How does a small protein get a grip on a surface that is part grease, part charge and part bare backbone? That is the problem posed by this site on an alpha/beta hydrolase from an unclassified Streptomyces. Its strands are rich in leucine, valine and isoleucine, with histidines and aspartates close by, so a binder must cover hydrophobic groups without stranding polar ones.

The target sequence: MTGLHVAEAGASGPLLLCLHGIGSSSAAFAPQLEGLAAHARVLAWDAPGYGRSPDPEAPLDLDGFADAAAGVIRARGSSAHVLGVSWGGVIALRLATRHPDLVDSVIVADSSAGSGT

The starting design, a 69-residue minibinder: MKIKGEKYGKWRLLKIYPGEDDEPVSLIYSKKEDLEEALELFFQYYLKNKLFSKSTFEEIKKEAKKEND

In silico complex, binder last:
Amino acid sequence: MTGLHVAEAGASGPLLLCLHGIGSSSAAFAPQLEGLAAHARVLAWDAPGYGRSPDPEAPLDLDGFADAAAGVIRARGSSAHVLGVSWGGVIALRLATRHPDLVDSVIVADSSAGSGT
Amino acid sequence: MKIKGEKYGKWRLLKIYPGEDDEPVSLIYSKKEDLEEALELFFQYYLKNKLFSKSTFEEIKKEAKKEND
């Protein structure tokens, strides 16, 4: 899946891909985008069909979301740490299973622990 | 705070429980270098948000090292 909206911060360091929960968007990761930019290249996606990302041509299953996330990583580097919140955590785990060479680690949380979520 | 570790094939799982009623944070990794990098990102995130103290972060790193040994 190409053409996804991805909020980005930081210029160097390891890649951190942030995957939001159901009904959310990349906006949930403002704390990471603001707070980690000095230490990492932070990528906070809008999943296919969410936020500013286009709808997919057909409904995606979990493998489809994982493959879309793999595309985001490949476009920016060779591998990434992956932070997944709630539903984004399920995607992160599938991504690690389907594309283990792209995933340095997975961090799963029930909330972004940022402002107001 | 509690830290629990498990192994699933090449993947290792650390569950970190910040408090009694808080949901755990899970760290999944395969290599020690990836764990150390993930912990650094985790530390910066949690220190920035004042969820853990610096001494608590050092405890997490120590416990994570035990689970890998």

All structures and binding effects here are computed, and none has been tested by experiment. Each trial mutates the best design so far, called the reference. Mutations are always in the binder, and target residues are identified as such.

Problem: Trial 1 makes A38R and Q44D in the binder's helix. A38 grazes target H81, S105 and I107, while Q44 rests on target H39. Is predicted binding enhanced?

Solution: No, it is diminished. The variant has no reliable modeled pose. Arginine may be too large for the space around position 38, though the new aspartate could also contribute.

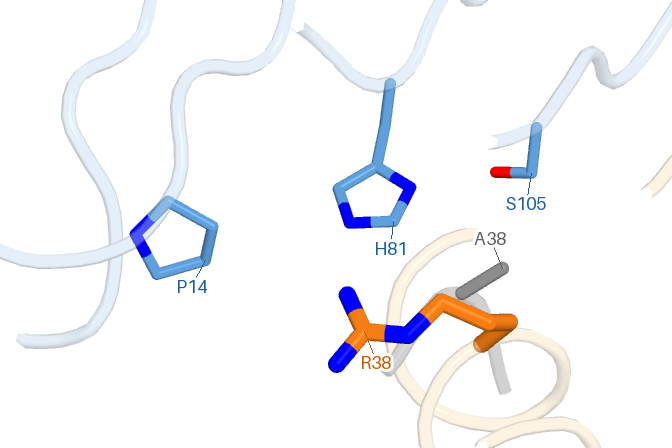
A38R beside target P14, H81 and S105, with the old side chain gray, the new one orange and target residues blue. In every panel, a dashed line is a polar contact in that particular model; the text follows the consensus of the predictions, so the two can differ.

Problem: Trial 2 makes E37F and Y45R, also in the helix. E37 touches target P14 and hydrogen-bonds to H81, near the target's acidic D104. Y45 lies against target L36 and hydrogen-bonds to target Q32. Should this count as a gain-of-binding variant?

Solution: No, it is predicted to lose binding, and its placement becomes uncertain. Removing a hydrogen-bonding group at 37 or replacing a packed ring with a charge at 45 could be responsible.

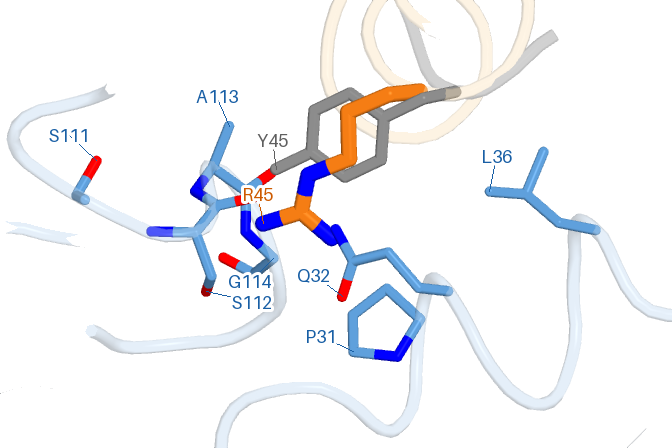
Y45R, overlaid on the reference pose, with target P31, Q32, L36 and S111 through G114.

Problem: Trial 3 pairs D34N with A38R. Helix residue D34 sits against the like-charged target D104, and A38 skims target H81, S105 and I107. Claim: variant and reference bind about equally. True or false?

Solution: False; the variant is predicted to bind worse, with no dependable pose. Removing a charge repulsion ought to be harmless, so suspicion falls on the arginine shared with trial 1, although it is never tested alone.

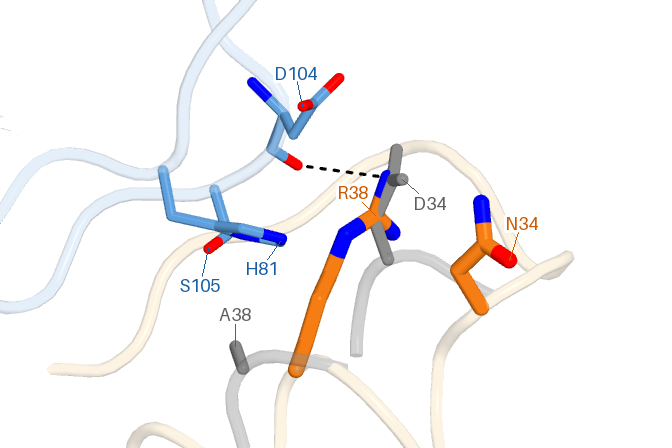
A38R and D34N with target H81, D104 and S105.

Problem: Trial 4 makes E23P and N49E. Loop residue E23 touches the like-charged target D110, while helix residue N49 brushes target P31, A113 and G114. Is predicted binding enhanced?

Solution: No, it is essentially unaltered, and the starting design remains the reference. P23 still touches target D110, and E49 makes no lasting contact. Repulsions involving binder positions 23 and 37 disappear, apparently without net benefit.

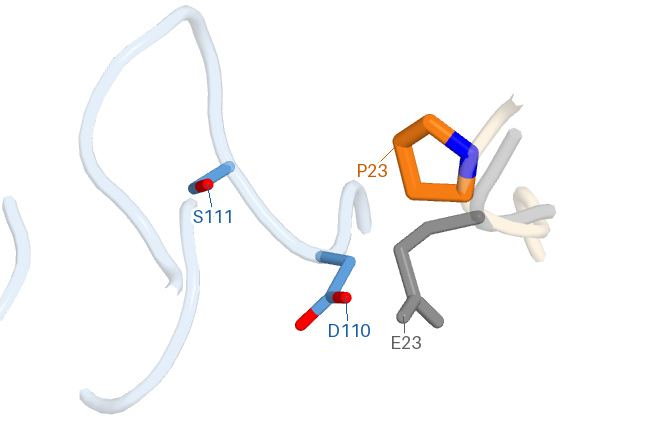
E23P with target D110 and S111.

Problem: Trial 5 makes S26I and E37Q. S26, in the binder's third strand, pairs backbone to backbone with target V108. E37 contacts target P14 and H81, close to the target's D104. Is this a gain-of-binding variant?

Solution: Yes, it gains predicted binding, and both mutations enter the reference. I26 keeps the backbone bond, and Q37 keeps its packing and hydrogen bond while shedding the charge. The pose shifts, bringing binder A38 onto target I107. Less repulsion and isoleucine's preference for strands may both help.

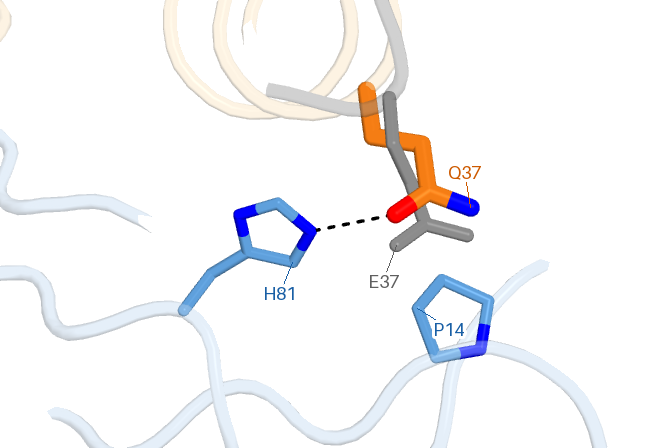
E37Q with target P14 and H81.

Problem: Trial 6 makes I28M and A38W. Strand residue I28 meets target V106 through packing and a backbone hydrogen bond, and A38 rests on target I107. Claim: variant and reference bind about equally. True or false?

Solution: False; modeled binding is worse, and no trustworthy pose emerges. Another large residue at 38 suggests crowding, though flexible methionine may also support the strand less well.

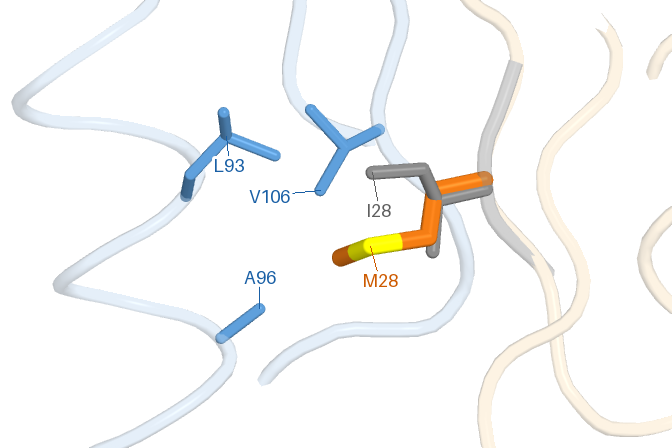
I28M with target L93, A96 and V106.

Problem: Trial 7 makes Q37Y and Y45H. Q37 contacts target P14 and H81. In the shifted pose, Y45 lies against target Q32, V85 and A109 and hydrogen-bonds to target D110. Is predicted binding enhanced?

Solution: No, it is diminished, and the binder cannot be placed with confidence. As in trial 2, an aromatic ring arrives at 37 just as tyrosine leaves 45, so either change could explain the loss.

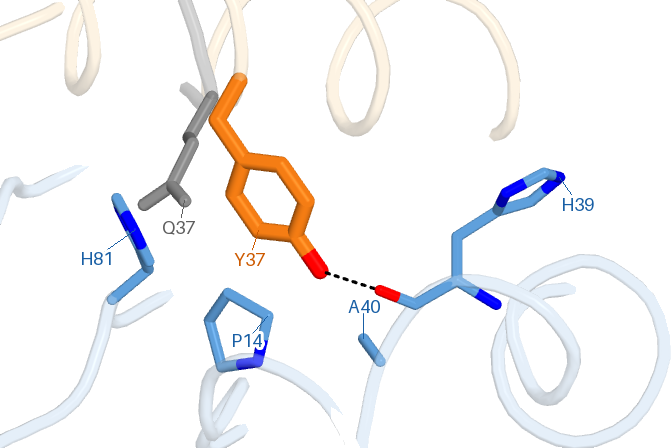
Q37Y with target P14, H39, A40 and H81.

Problem: Trial 8 makes I26W and Q37T. I26 pairs with the backbone of target V108, while Q37 touches target P14 and hydrogen-bonds to target H81. Should this be considered a gain-of-binding variant?

Solution: No, the predicted effect is neutral, and the reference stands. W26 keeps the backbone bond and adds packing against target L93 and V108. T37 retains its packing but loses the hydrogen bond. The changes may offset each other, or both may matter little.

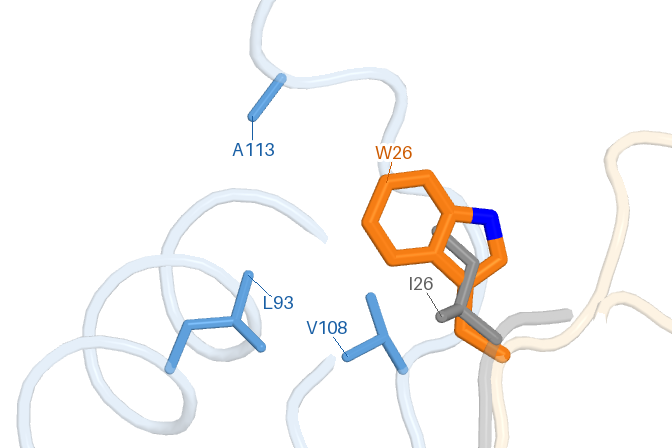
I26W with target L93, V108 and A113.

Problem: Trial 9 makes F42M and K48V in the helix. F42 leans on target I107, and K48 on target P31. Claim: variant and reference bind about equally. True or false?

Solution: False; the variant is predicted to bind better and becomes the reference. M42 still meets target I107, and V48 touches target G35 as well as P31. Methionine may fit more easily than a rigid ring, and valine may suit this nonpolar patch better than lysine.

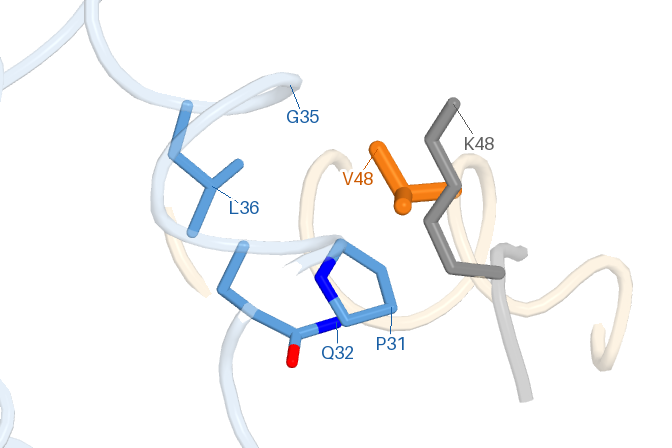
K48V with target P31, Q32, G35 and L36.

Problem: Trial 10 makes I28Y and L51K. I28 touches target L93 and V106, pairing with the latter's backbone. Loop residue L51 has no regular partner on the target. Is predicted binding enhanced?

Solution: Yes, it is enhanced, and both mutations carry forward. Y28 preserves the old contacts and reaches target A96, while K51 stays unengaged. The ring's broader coverage is the likelier cause, although a lysine in an exposed loop could help indirectly.

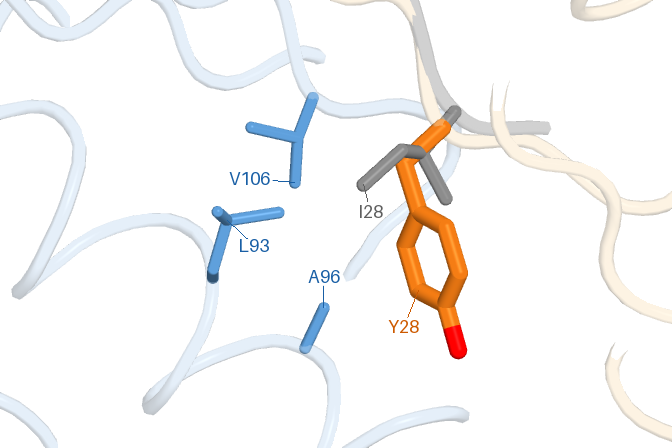
I28Y with target L93, A96 and V106.

Problem: Trial 11 makes L27F and M42R. L27 from the strand and M42 from the helix both press on target I107. Is this a gain-of-binding variant?

Solution: No, it suffers a large predicted loss and has no reliable pose. Burying arginine beside isoleucine is probably costly, and phenylalanine may crowd the same hydrophobic cluster.

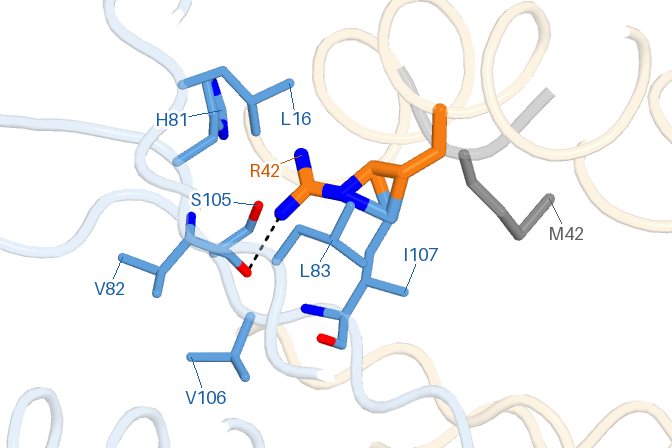
M42R with target L16, H81, L83 and I107 among the surrounding residues.

Problem: Trial 12 makes I26T and A38Y. I26 now packs against target V108 as well as bonding to its backbone, and A38 sits on target I107. Claim: variant and reference bind about equally. True or false?

Solution: False; predicted binding is far worse, with the pose unresolved. Arginine, tryptophan and tyrosine at 38 all accompany losses, which suggests room for only a small side chain. Threonine may also weaken packing at 26.

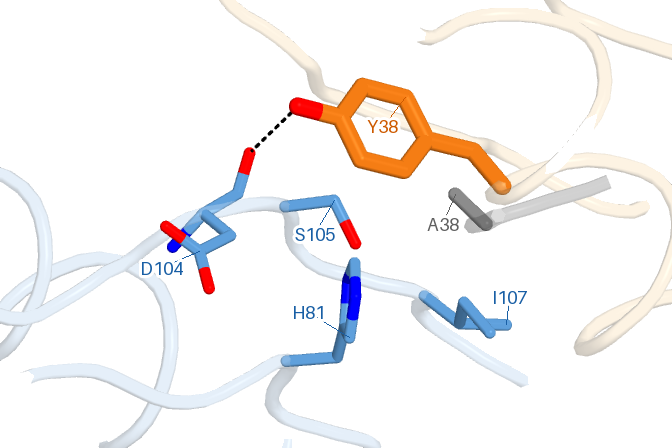
A38Y with target H81, D104, S105 and I107.

Problem: Trial 13 makes Q37V and E40M. Q37 touches target P14 and hydrogen-bonds to target H81, while helix residue E40 has no persistent contact. Is predicted binding enhanced?

Solution: No, it is essentially unaltered, so neither mutation is kept. V37 retains only the packing against target H81, and M40 grazes target L36, while other helix contacts come and go. As in trial 8, the hydrogen bond from position 37 looks dispensable.

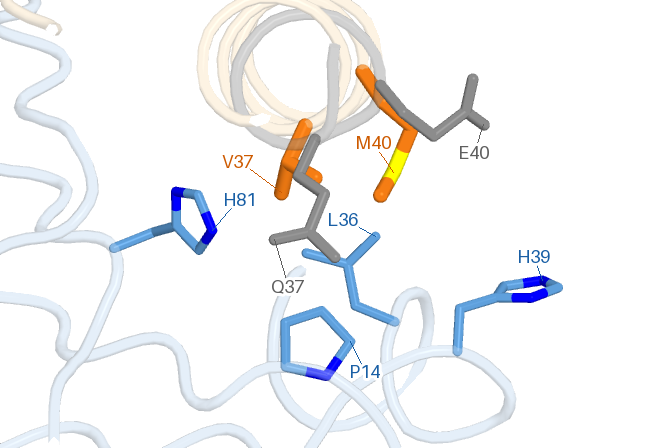
Q37V and E40M with target P14, L36, H39 and H81.

Problem: Trial 14 makes D34Y and M42F. D34 lies against the like-charged target D104, and M42 against target I107. Should this count as a gain-of-binding variant?

Solution: No, predicted binding falls sharply. Both new residues keep those partners, but binder W11, I26 and L27 lose their packing on target P100, V108 and I107, respectively. The added bulk may lever the binder's sheet away, outweighing any relief of charge repulsion.

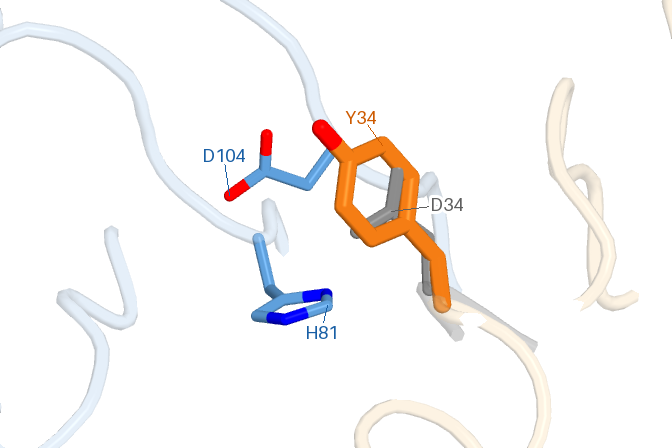
D34Y with target H81 and D104.

Problem: Trial 15 makes V25I and Q37K. Strand residue V25 only brushes target I107 and V108, while Q37 contacts target P14 and H81. Claim: variant and reference bind about equally. True or false?

Solution: False; the variant is predicted to bind far better and becomes the reference. I25 remains marginal. K37 keeps the packing and now hydrogen-bonds to the backbone of target H39, a residue that binder E40 also engages by packing and a hydrogen bond. Lysine's reach and its charge near target D104 plausibly help, though I25 may contribute too.

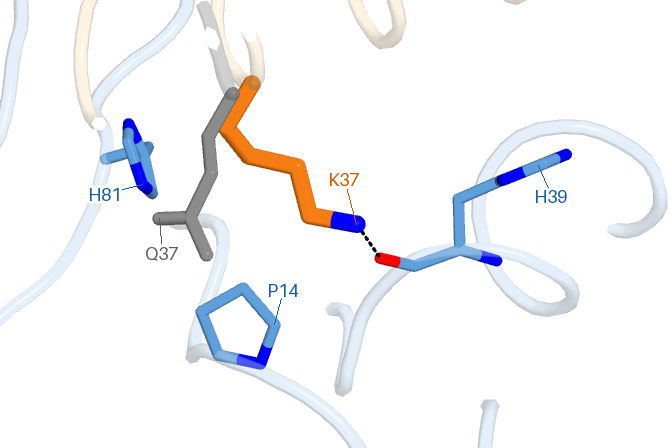
Q37K with target P14, H39 and H81.

Problem: Trial 16 makes E23P and D69Q. E23 now just skims target S111 and S112, and D69, at the binder's end, has no stable contact. Is predicted binding enhanced?

Solution: No, it is greatly diminished. P23 touches target D110 and Q69 stays free, while binder D34, E40 and L41 lose packing contacts. Proline might tilt this pose, but it was tolerated in trial 4, and the local contacts do not explain the difference.

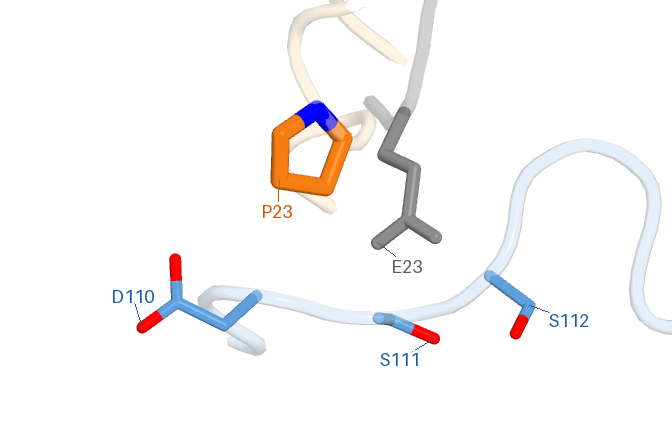
E23P with target D110, S111 and S112.

Problem: Trial 17 makes E23T and Y29F. E23 lightly touches target S111 and S112, and strand residue Y29 grazes target D104 and S105. Is this a gain-of-binding variant?

Solution: No, it loses a great deal of predicted binding. T23 has no consistent contact and F29 remains peripheral, yet binder E40 and Q44 lose contacts around target G35 and H39. How the mutations cause that distant change is unclear.

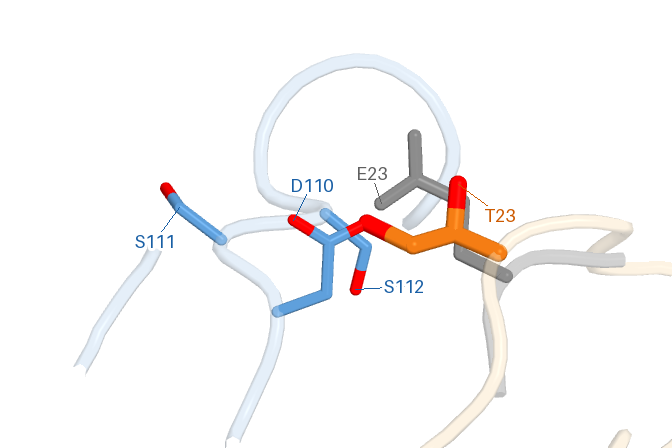
E23T with target D110, S111 and S112.

Problem: Trial 18 makes E20P and Y28V. Loop residue E20 has no lasting contact, while Y28 covers target L93, A96 and V106. Claim: variant and reference bind about equally. True or false?

Solution: False; modeled binding is far worse. V28 holds onto target V106 but misses L93 and A96, and several helix contacts also lapse. Losing the ring is a likely cause, consistent with trial 10, though P20 could distort its loop without touching the target.

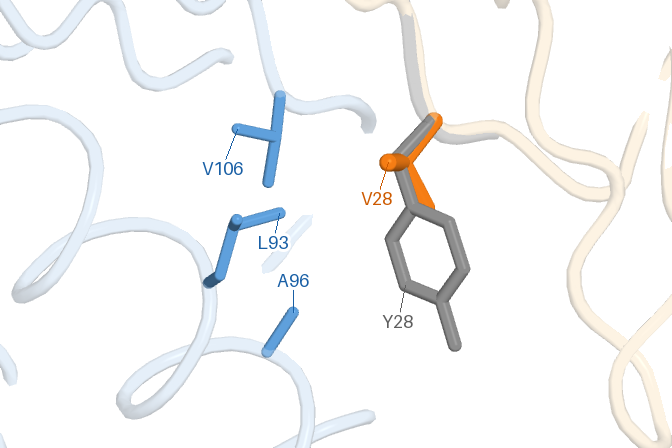
Y28V with target L93, A96 and V106.

The best design is the reference from trial 15, predicted to bind far better than the start and modeled with a confident interface. It carries V25I, S26I, I28Y, E37K, F42M, K48V and L51K.

Its sequence: MKIKGEKYGKWRLLKIYPGEDDEPIILYYSKKEDLEKALELMFQYYLVNKKFSKSTFEEIKKEAKKEND

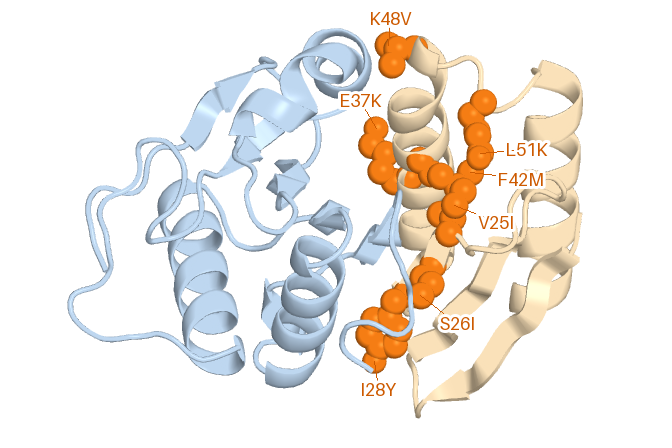
The final complex, with the target pale blue, the binder pale orange and side chains that differ from the start as orange spheres.

So what does this target want? Mutations came in pairs, so individual preferences are inferences, but the predictions favor a strand and a helix working together. Binder positions 26 and 28 pair with the backbones of target V108 and V106. The favored strand has a hydrophobic residue at 26, leucine at 27 against target I107, and tyrosine at 28 reaching target L93 and A96. Nearby, binder W11 covers target P100.

Along the helix, the predictions favor a small alanine at 38, leucine at 41, flexible methionine at 42 and valine at 48. Polar contacts border this packing: binder K37, E40 and Q44 hydrogen-bond to target H39, while binder Y45 and Y46 cover target A109 and bond to target D110.

The predictions disfavor bulk at 38, aromatic rings at 34 or 37, arginine at 42, and replacing the tyrosine at 45 or shrinking the one at 28. Even peripheral positions such as 23 and 29 deserve care, since changes there can accompany lost contacts far across the interface.